# Mutations in an antibody Fv designed against a HicA family toxin

The target was a HicA family toxin of a type II toxin-antitoxin system from Haloferacales.

Target sequence (residues written without a prefix): MSGPPRDFSGREIVSVLSSFGYRKDRQRGSHAIMKYTNPDTNEVRTVTVPLHDRVKIGTLQSIAEQCGADDFDAWCRWIDEHR

Starting Fv (heavy chain H: and light chain L:, each numbered sequentially): VH: QVQLPESGPRLVKPSETLSLTCSVSGESISRSIALWTWIRQHPGKGLEWIGNIAYTGHPKYSPSLKTRLTISIDTSKNQFYLRLNSATAADTAVYYCARLPFELPFGIFIPTHMDVWGQGTTVTVSS VL: DIVMTQSPLSLPVTPGEPASISCRSSQSLVNAYGKNNLDWYLQKPGQSPQLLIYLATTRASGVPDRFSGSGSGTYFTLKISRVEAEDVGVYYCMQSRRLRITFGQGTKVEIK

This is the structural model for those sequences.
């Protein structure tokens, strides 16, 4: 039995993050640097997203960790439901 | 207590731009984890989602309206706006603003439910 | 976009009797945590919509327990165990599984 889809592009990830209040802070080559500032605590979260057409699974796990996710499958379902 | 009064002209001529303001009181848009939402209701008809906007200025639009539609936000005025170009009689409706909060479990964002609605403002498009 | 279909569209009721409204979605409304992003709203005559039920089954604060929501996935039901005169209005289901929100067509409940 397979889990949630894991075939995401970098642009799909950036789109979902932007929809939920991340800002594109800058782009370094083929990587987007995304920032989220928690409005209650002022904590800043920085997430680096490679803009490949298909992001490798190890990189997806790293992006999810940078987002603060502790459940990679739930993070993948979240990306999938909002892409 | 959060309130979302809508304001703007009640009569718009065909081909002109329909412009509305939602003024948020009781909380700061810049400190809220929510989407700020526009909904309309044609006479005798159901609710139609128009679009929403995050506090960062990132909007989402109804596909049927997106070529004419701009939603924007001014966090310093604690307001968000609706601009619908090239108005026609088909745009006659009651326009509502509403708040759609997120929950923030474990690094993801889950939309919840529209918990606060404005009182609505009627806009008529006619000559 | 997720299409939301309500049935019936018109529901004349006798006070004191039960009422039931169904809502079907074109796609599953189960979110990343396994909960259903399905709300029910009531618009009483001349008023803004008000939240009744969220996450398919949870009553909003102040909503009487004669209102109940059930269902999962693509099929949902709102029930009123004993209709009262104040329950007249138009009932809408709404999905927020996608940020492009969609509503059902509405069900007009009125006293016959």
């Amino acid at each position: 039995m397979s889990g949630p889809p894991r075939d995401f592009s970098g642009r799909e990830i950036v789109s979902v993050l932007s929809s939920f209040g991340y800002r594109k802070d800058r782009q370094r080559g083929s990587h987007a640097i995304m920032k989220y500032t928690n409005p209650d605590t002022n904590e800043v979260r920085t997430v680096t997203v490679p803009l490949h057409d298909r992001v490798k699974i190890g990189t997806l796990q790293s992006i999810a960790e940078q987002c603060g996710a502790d459940d990679f499958d739930a993070w993948c379902r979240w990306i999938d439901e909002h892409r | 207590q959060v309130q979302l009064p809508e304001s703007g002209p009640r009569l718009v001529k065909p081909s002109e731009t329909l412009s509305l303001t939602c003024s948020v009181s009781g909380e700061s848009i810049s400190r809220s984890i929510a989407l700020w939402t526009w909904i309309r209701q044609h006479p005798g008809k159901g609710l139609e989602w128009i679009g929403n906007i995050a506090y960062t200025g990132h909007p989402k639009y109804s596909p049927s309206l997106k070529t004419r539609l701009t939603i924007s936000i001014d966090t310093s005025k604690n307001q968000f706006y609706l601009r619908l170009n090239s108005a026609t009689a088909a745009d006659t409706a009651v326009y509502y603003c509403a708040r759609l909060p997120f929950e923030l479990p474990f690094g993801i964002f889950i939309p919840t439910h529209m918990d606060v609605w404005g009182q609505g403002t009627t806009v008529t498009v006619s000559s | 976009d997720i299409v939301m279909t309500q049935s019936p569209l018109s529901l004349p009721v006798t006070p004191g009797e039960p009422a039931s409204i169904s809502c079907r979605s074109s796609q599953s409304l189960v979110n990343a945590y396994g909960k259903n992003n399905l709300d029910w709203y009531l618009q009483k005559p001349g008023q803004s919509p008000q939240l009744l039920i969220y996450l398919a089954t949870t009553r909003a604060s102040g909503v009487p327990d004669r209102f109940s929501g059930s269902g999962s996935g693509t099929y949902f039901t709102l029930k009123i165990s004993r209709v009262e005169a104040e329950d007249v209005g138009v009932y809408y289901c709404m999905q927020s599984r996608r940020l492009r929100i969609t509503f059902g067509q509405g069900t007009k409940v009125e006293i016959k």

All structures were predicted, and every change in binding reported here was computed from those predictions rather than measured.

## 1. H:Phe109→Asn + L:Ala32→His

H:Phe109→Asn + L:Ala32→His was computed to be unfavorable relative to the starting design. In CDR-H3, H:Phe109 had nestled among the target's Phe20, Tyr22, Tyr36 and Trp78, with its backbone hydrogen-bonded to Trp78. In CDR-L1, L:Ala32 had rested against Arg77 and Trp78 and made backbone hydrogen bonds to Arg77 and Glu81.

The variant could not be placed reliably on the target. A small polar amide is a poor match for an aromatic patch, and histidine may have been too large for the alanine's place, but the two effects could not be separated.

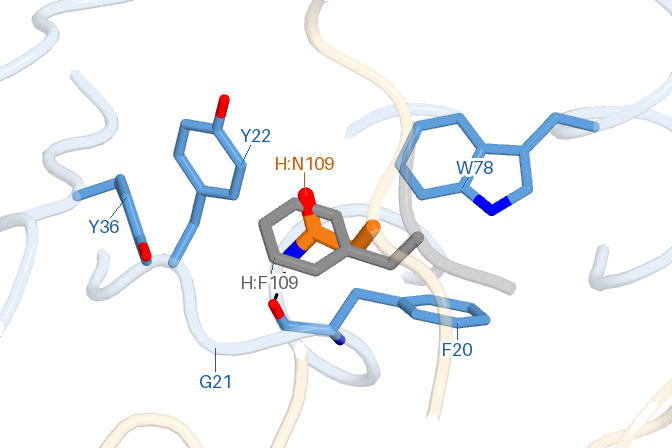
H:Phe109→Asn beside target Phe20, Tyr22, Tyr36 and Trp78, with the old side chain in gray, the new one in orange and target residues in blue. Throughout, dashed lines are the polar contacts of just the one model drawn; the text follows the consensus of the predictions, so the two can differ.

## 2. L:Leu99→Pro

The calculation found L:Leu99→Pro unfavorable. This CDR-L3 leucine had lain against the target's Phe20 and His82, and the proline variant had no dependable binding geometry. Proline has less reach and restricts the backbone, either of which may have mattered in the context of the starting sequence.

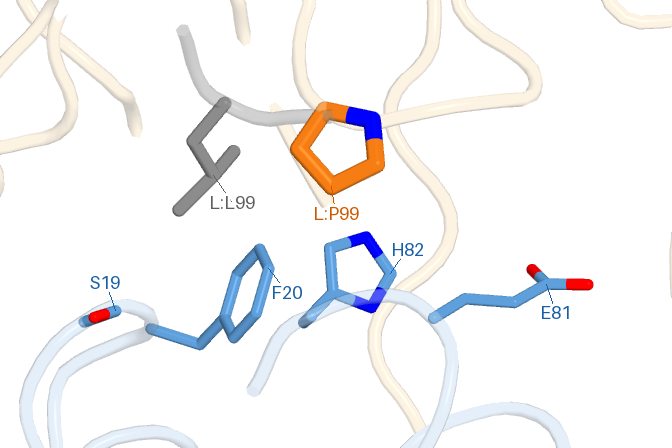
L:Leu99→Pro with target Ser19, Phe20, Glu81 and His82.

## 3. H:Gly107→Ser

H:Gly107→Ser was also computed to be unfavorable. The CDR-H3 glycine had only grazed the target's Arg45, Cys67, Gly68, Ala69 and Trp78, and with serine the modelled complex became uncertain. There may have been no room for a side chain so near the target, or the loop may have needed backbone angles that glycine adopts most easily.

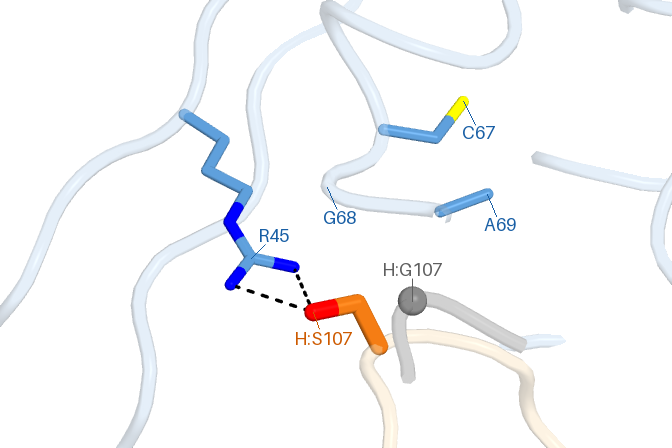
H:Gly107→Ser with target Arg45, Cys67, Gly68 and Ala69.

## 4. H:Arg31→Lys

H:Arg31→Lys was computed to be about neutral and was not retained. The CDR-H1 arginine had donated a hydrogen bond to the backbone of target Pro39, whereas lysine merely brushed that residue. The bond therefore seemed dispensable, at least when the replacement was still long, flexible and positively charged.

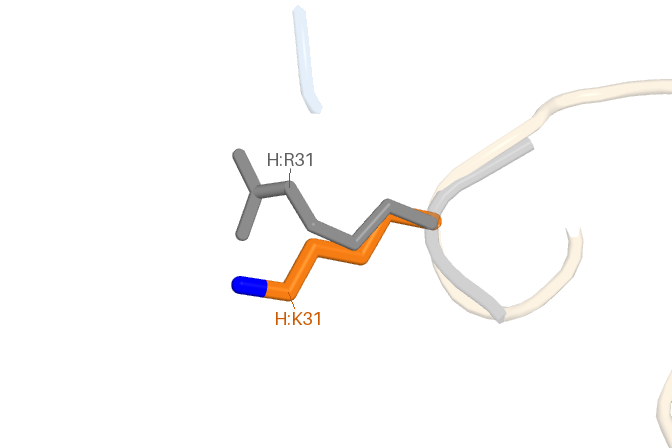
H:Arg31→Lys, with the old binder laid onto the new pose and no target residue near enough to be drawn.

## 5. H:Phe109→Met

For H:Phe109→Met, the computed effect was again neutral, and the starting design remained the best so far. Methionine kept the phenylalanine's packing against target Phe20, Tyr22 and Tyr36 and its backbone hydrogen bond to Trp78, though not its packing against Trp78. Elsewhere, H:Arg31 settled against Pro39. The aromatic patch apparently accepted a large, flexible hydrophobic side chain in place of a ring.

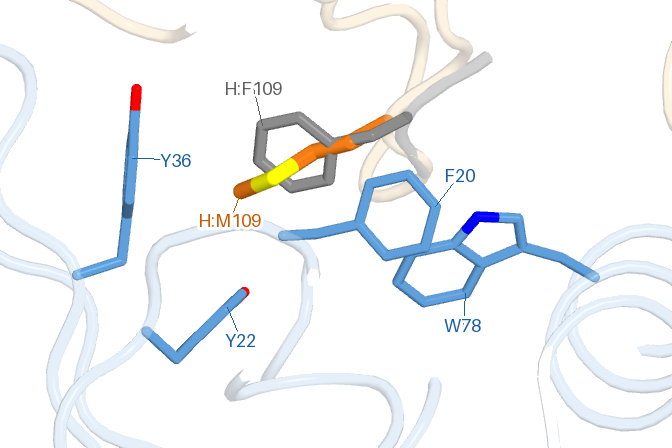
H:Phe109→Met among target Phe20, Tyr22, Tyr36 and Trp78.

## 6. H:Arg31→Tyr

H:Arg31→Tyr came out as unfavorable in the calculation. Where arginine had hydrogen-bonded to the backbone of target Pro39, tyrosine left no trustworthy arrangement to inspect. Lysine had given up the same bond without penalty, so the likelier causes were the rigid bulk of the ring or the loss of positive charge near the target's Asp40.

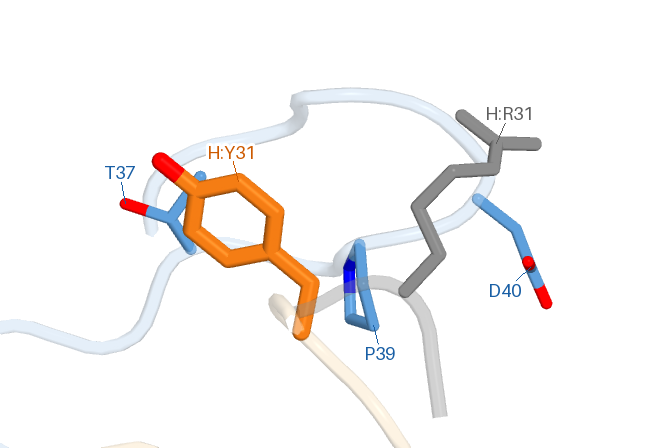
H:Arg31→Tyr, with the variant laid onto the earlier design's pose, beside target Thr37, Pro39 and Asp40.

## 7. L:Asn31→Asp

The computed effect of L:Asn31→Asp was unfavorable. This CDR-L1 asparagine had made only glancing contact with target Glu81, and the variant's position on the target was unresolved. Since aspartate has nearly the same shape, repulsion between its carboxylate and that of Glu81 was a plausible cause.

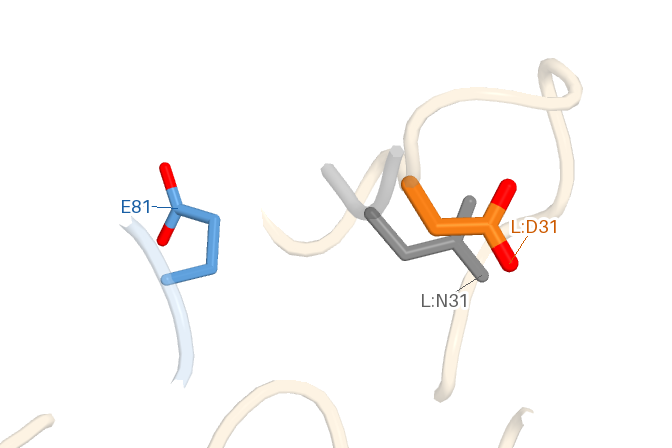
L:Asn31→Asp next to target Glu81.

## 8. H:Gly107→Asp

H:Gly107→Asp was computed to be unfavorable, and, as with serine, no convincing complex emerged. Glycine had skimmed the target's Cys67–Ala69 segment and Arg45, and the chance of pairing with that arginine evidently did not compensate for replacing it. The two substitutions together suggested a need for glycine's small size or backbone freedom.

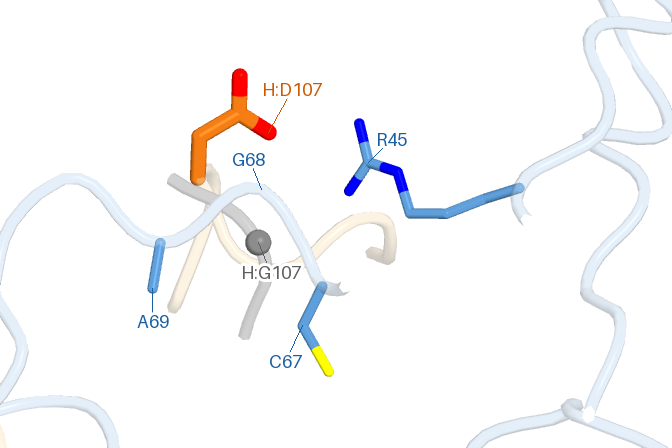
H:Gly107→Asp with target Arg45, Cys67, Gly68 and Ala69.

## 9. H:Ser32→Gly + L:Leu99→Pro

H:Ser32→Gly + L:Leu99→Pro was computed to be favorable and became the best design so far. In CDR-H1, the serine's faint contact with target Pro39 gave way to an equally faint one between glycine and Tyr36. L:Pro99 kept the leucine's contact with His82 but lay against Glu81 instead of Phe20.

Other contacts shifted as well. H:Arg31 formed a salt bridge with Asp40, H:Ala54 met Phe20, and H:Tyr55 hydrogen-bonded to the backbone of Gly21. Meanwhile, H:Pro111 left His82 and L:Ala32 lost its hold on Arg77.

The proline alone had been unfavorable in variant 2, so the glycine made the difference in this context, perhaps by letting the heavy-chain loops settle closer to the target. Whether the proline contributed alongside it remained unknown.

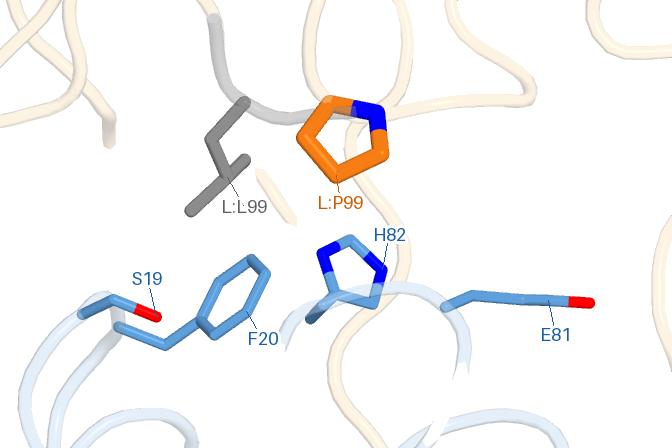
L:Leu99→Pro, one of this variant's two mutations, with target Ser19, Phe20, Glu81 and His82.

## 10. H:Phe109→Tyr + L:Pro99→Gly

Against variant 9, H:Phe109→Tyr + L:Pro99→Gly was computed to be strongly unfavorable. Phenylalanine had occupied the target's aromatic patch and proline had touched Glu81 and His82, but the new complex was too uncertain for contacts to be assigned. Tyrosine may have pushed a hydroxyl into a snug hydrophobic site, while glycine removed packing surface and could have loosened CDR-L3. Either or both might have been responsible.

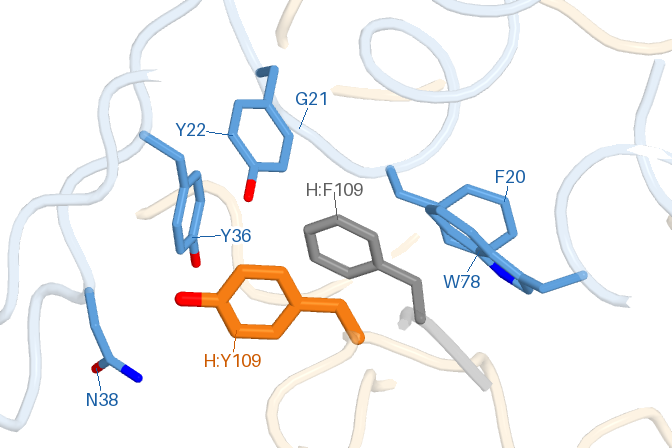
H:Phe109→Tyr with target Phe20, Gly21, Tyr22, Tyr36, Asn38 and Trp78.

## 11. H:Ile33→Gly + H:His113→Gly

The pair H:Ile33→Gly + H:His113→Gly was computed to be favorable and was carried forward. In CDR-H1, isoleucine had pressed against target Pro39, which glycine scarcely reached. Position H:113, in CDR-H3, had no persistent target contact before or after.

H:Arg31 now lay against Pro39, the backbone of H:Gly32 hydrogen-bonded to Tyr36, and H:Thr56 met Arg23. The contacts of H:Ala54 with Phe20 and of L:Pro99 with Glu81 disappeared. Removing bulk may have let the loops adjust to the target, although neither mutation could be credited individually.

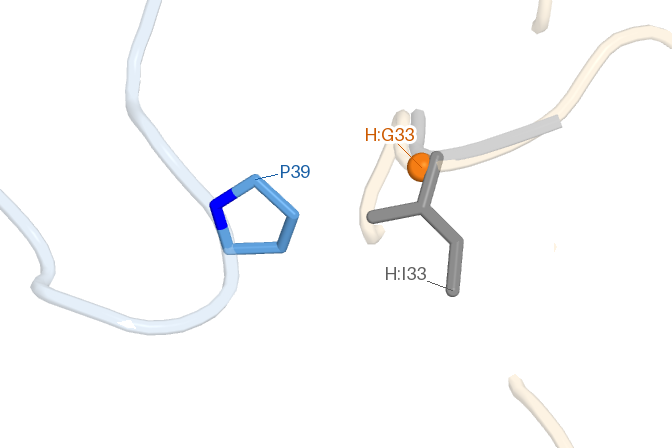
H:Ile33→Gly beside target Pro39.

## 12. H:Phe106→Leu + L:Val30→Thr

Compared with variant 11, H:Phe106→Leu + L:Val30→Thr was computed to be unfavorable. Leucine in CDR-H3 lay against target Asp70 as phenylalanine had, while threonine in CDR-L1 lost the valine's marginal contact with Glu81.

The larger changes were indirect. Hydrogen bonds from H:Gly32 to Tyr36 and from H:Tyr55 to Gly21 were lost, as was the packing of H:Ile108 against Trp75. New contacts of H:Ala54 with Ser19, the H:Leu104 backbone with Arg45, and L:Pro99 with Glu81 apparently did not make up for them. Which mutation drove the rearrangement was unclear.

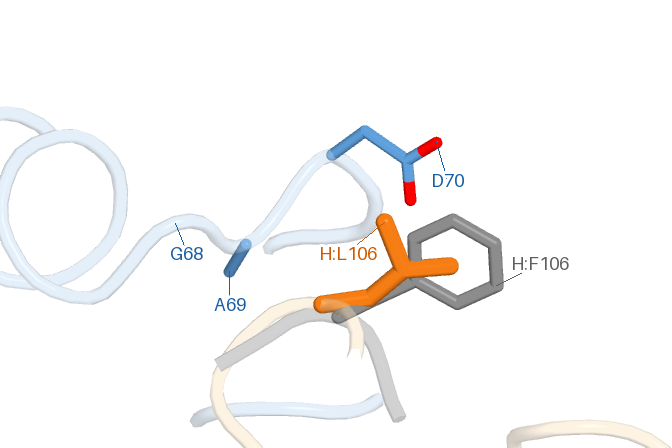
H:Phe106→Leu with target Gly68, Ala69 and Asp70.

## 13. L:Tyr33→Ala

L:Tyr33→Ala was computed to be favorable and joined the best design so far. Neither residue at this CDR-L1 position made lasting contact with the target, so the contacts did not explain the gain. An indirect effect on loop shape was possible.

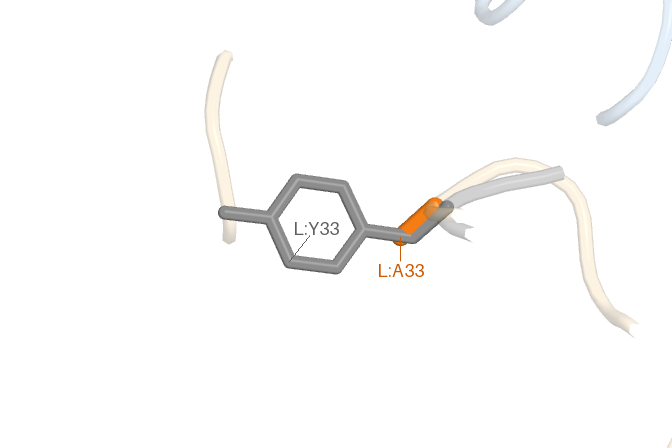
L:Tyr33→Ala, with no target residue close enough to be drawn.

## 14. H:Phe106→Lys

The calculation rated H:Phe106→Lys favorable, and it too was kept. Phenylalanine had offered target Asp70 only a nonpolar surface. Lysine preserved that packing and added a salt bridge, while H:Pro111 gained contact with Phe20. A flexible, positively charged side chain probably suited this acidic loop residue better than an aromatic ring did.

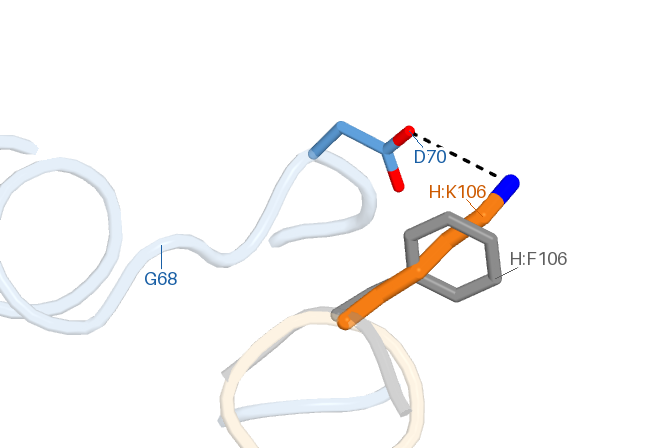
H:Phe106→Lys with target Gly68 and Asp70.

## 15. H:Pro105→Ile

H:Pro105→Ile was computed to be favorable, giving a new best design so far. Neither residue at this CDR-H3 position engaged the target consistently, but H:Ala54 now lay against Ser19 and Phe20, and H:Phe102 against Gly21. The H:Gly32 hydrogen bond to Tyr36, the H:Thr56 contact with Gly21 and the H:Lys106 salt bridge with Asp70 were all lost.

Releasing the proline's backbone constraint may have improved the fit around Phe20. The result also suggested that the salt bridge was not essential in this setting.

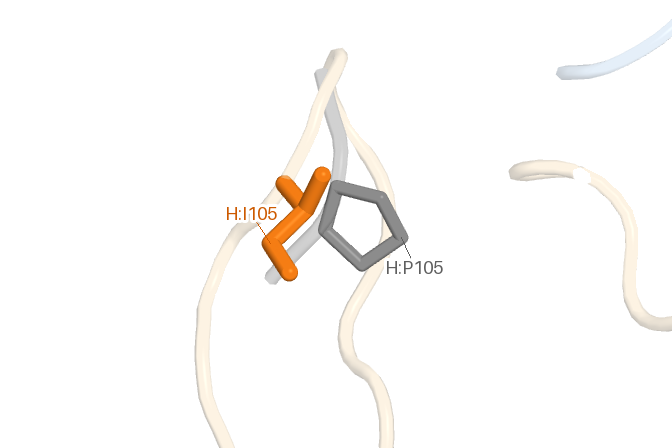
H:Pro105→Ile, with no target residue within drawing range.

## 16. H:Leu35→Glu

H:Leu35→Glu was computed to be strongly unfavorable. The CDR-H1 leucine had rested on target Phe20, whereas glutamate made no stable target contact. H:Ala54 also lost Phe20, H:Phe102 lost Gly21, and H:His58 lost its packing against Ser15. A carboxylate is costly to bury beside a phenyl ring, and it probably disturbed the surrounding hydrophobic cluster.

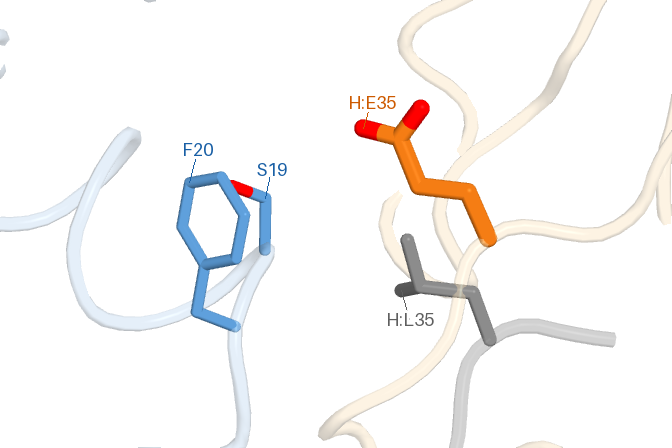
H:Leu35→Glu with target Ser19 and Phe20.

## The final design and the preferences of the target

Variant 15 was the best overall. It had a confidently predicted interface and was computed to be far more favorable than the start. It carried H:Ser32→Gly + H:Ile33→Gly + H:Pro105→Ile + H:Phe106→Lys + H:His113→Gly + L:Tyr33→Ala + L:Leu99→Pro.

Final sequence: VH: QVQLPESGPRLVKPSETLSLTCSVSGESISRGGALWTWIRQHPGKGLEWIGNIAYTGHPKYSPSLKTRLTISIDTSKNQFYLRLNSATAADTAVYYCARLPFELIKGIFIPTGMDVWGQGTTVTVSS VL: DIVMTQSPLSLPVTPGEPASISCRSSQSLVNAAGKNNLDWYLQKPGQSPQLLIYLATTRASGVPDRFSGSGSGTYFTLKISRVEAEDVGVYYCMQSRRPRITFGQGTKVEIK

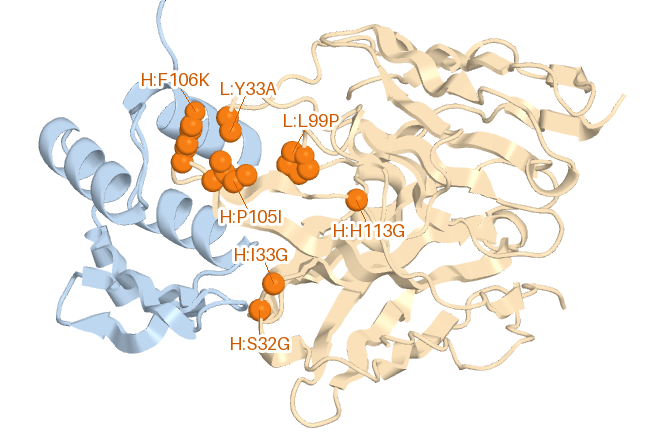
The final complex, with the target in pale blue, the binder in pale orange and side chains that differ from the start as orange spheres.

Above all, the predictions favored hydrophobic coverage of the target's Phe20 and its aromatic neighbors. H:Leu35, H:Ala54 and H:Phe102 surrounded Phe20, H:Phe109 reached from it to Tyr22, Tyr36 and Trp78, and H:Ile108 covered Trp75 and Trp78. Position H:109 accepted phenylalanine or methionine. Nearby, the polar side chains of H:Thr56 and H:His58 supplied hydrogen bonds to the helix bearing Ser15 and Ser18, although they were never varied.

Around this core, the predictions favored positive side chains facing the target's acidic residues: H:Arg31 at Asp40, H:Lys106 at Asp70 and L:Arg97 at Glu81. They also favored glycine at H:107 and H:32, the latter tested only with L:Pro99. Gains accompanied less bulk at L:33, at H:33 and H:113 together, and isoleucine in place of proline at H:105, all positions with little or no final target contact.

The predictions argued against a charge at H:35, an acid at L:31 near Glu81, tyrosine at H:31, and a side chain at H:107. Polar groups at H:109 also appeared best avoided, although they were tested only alongside other mutations.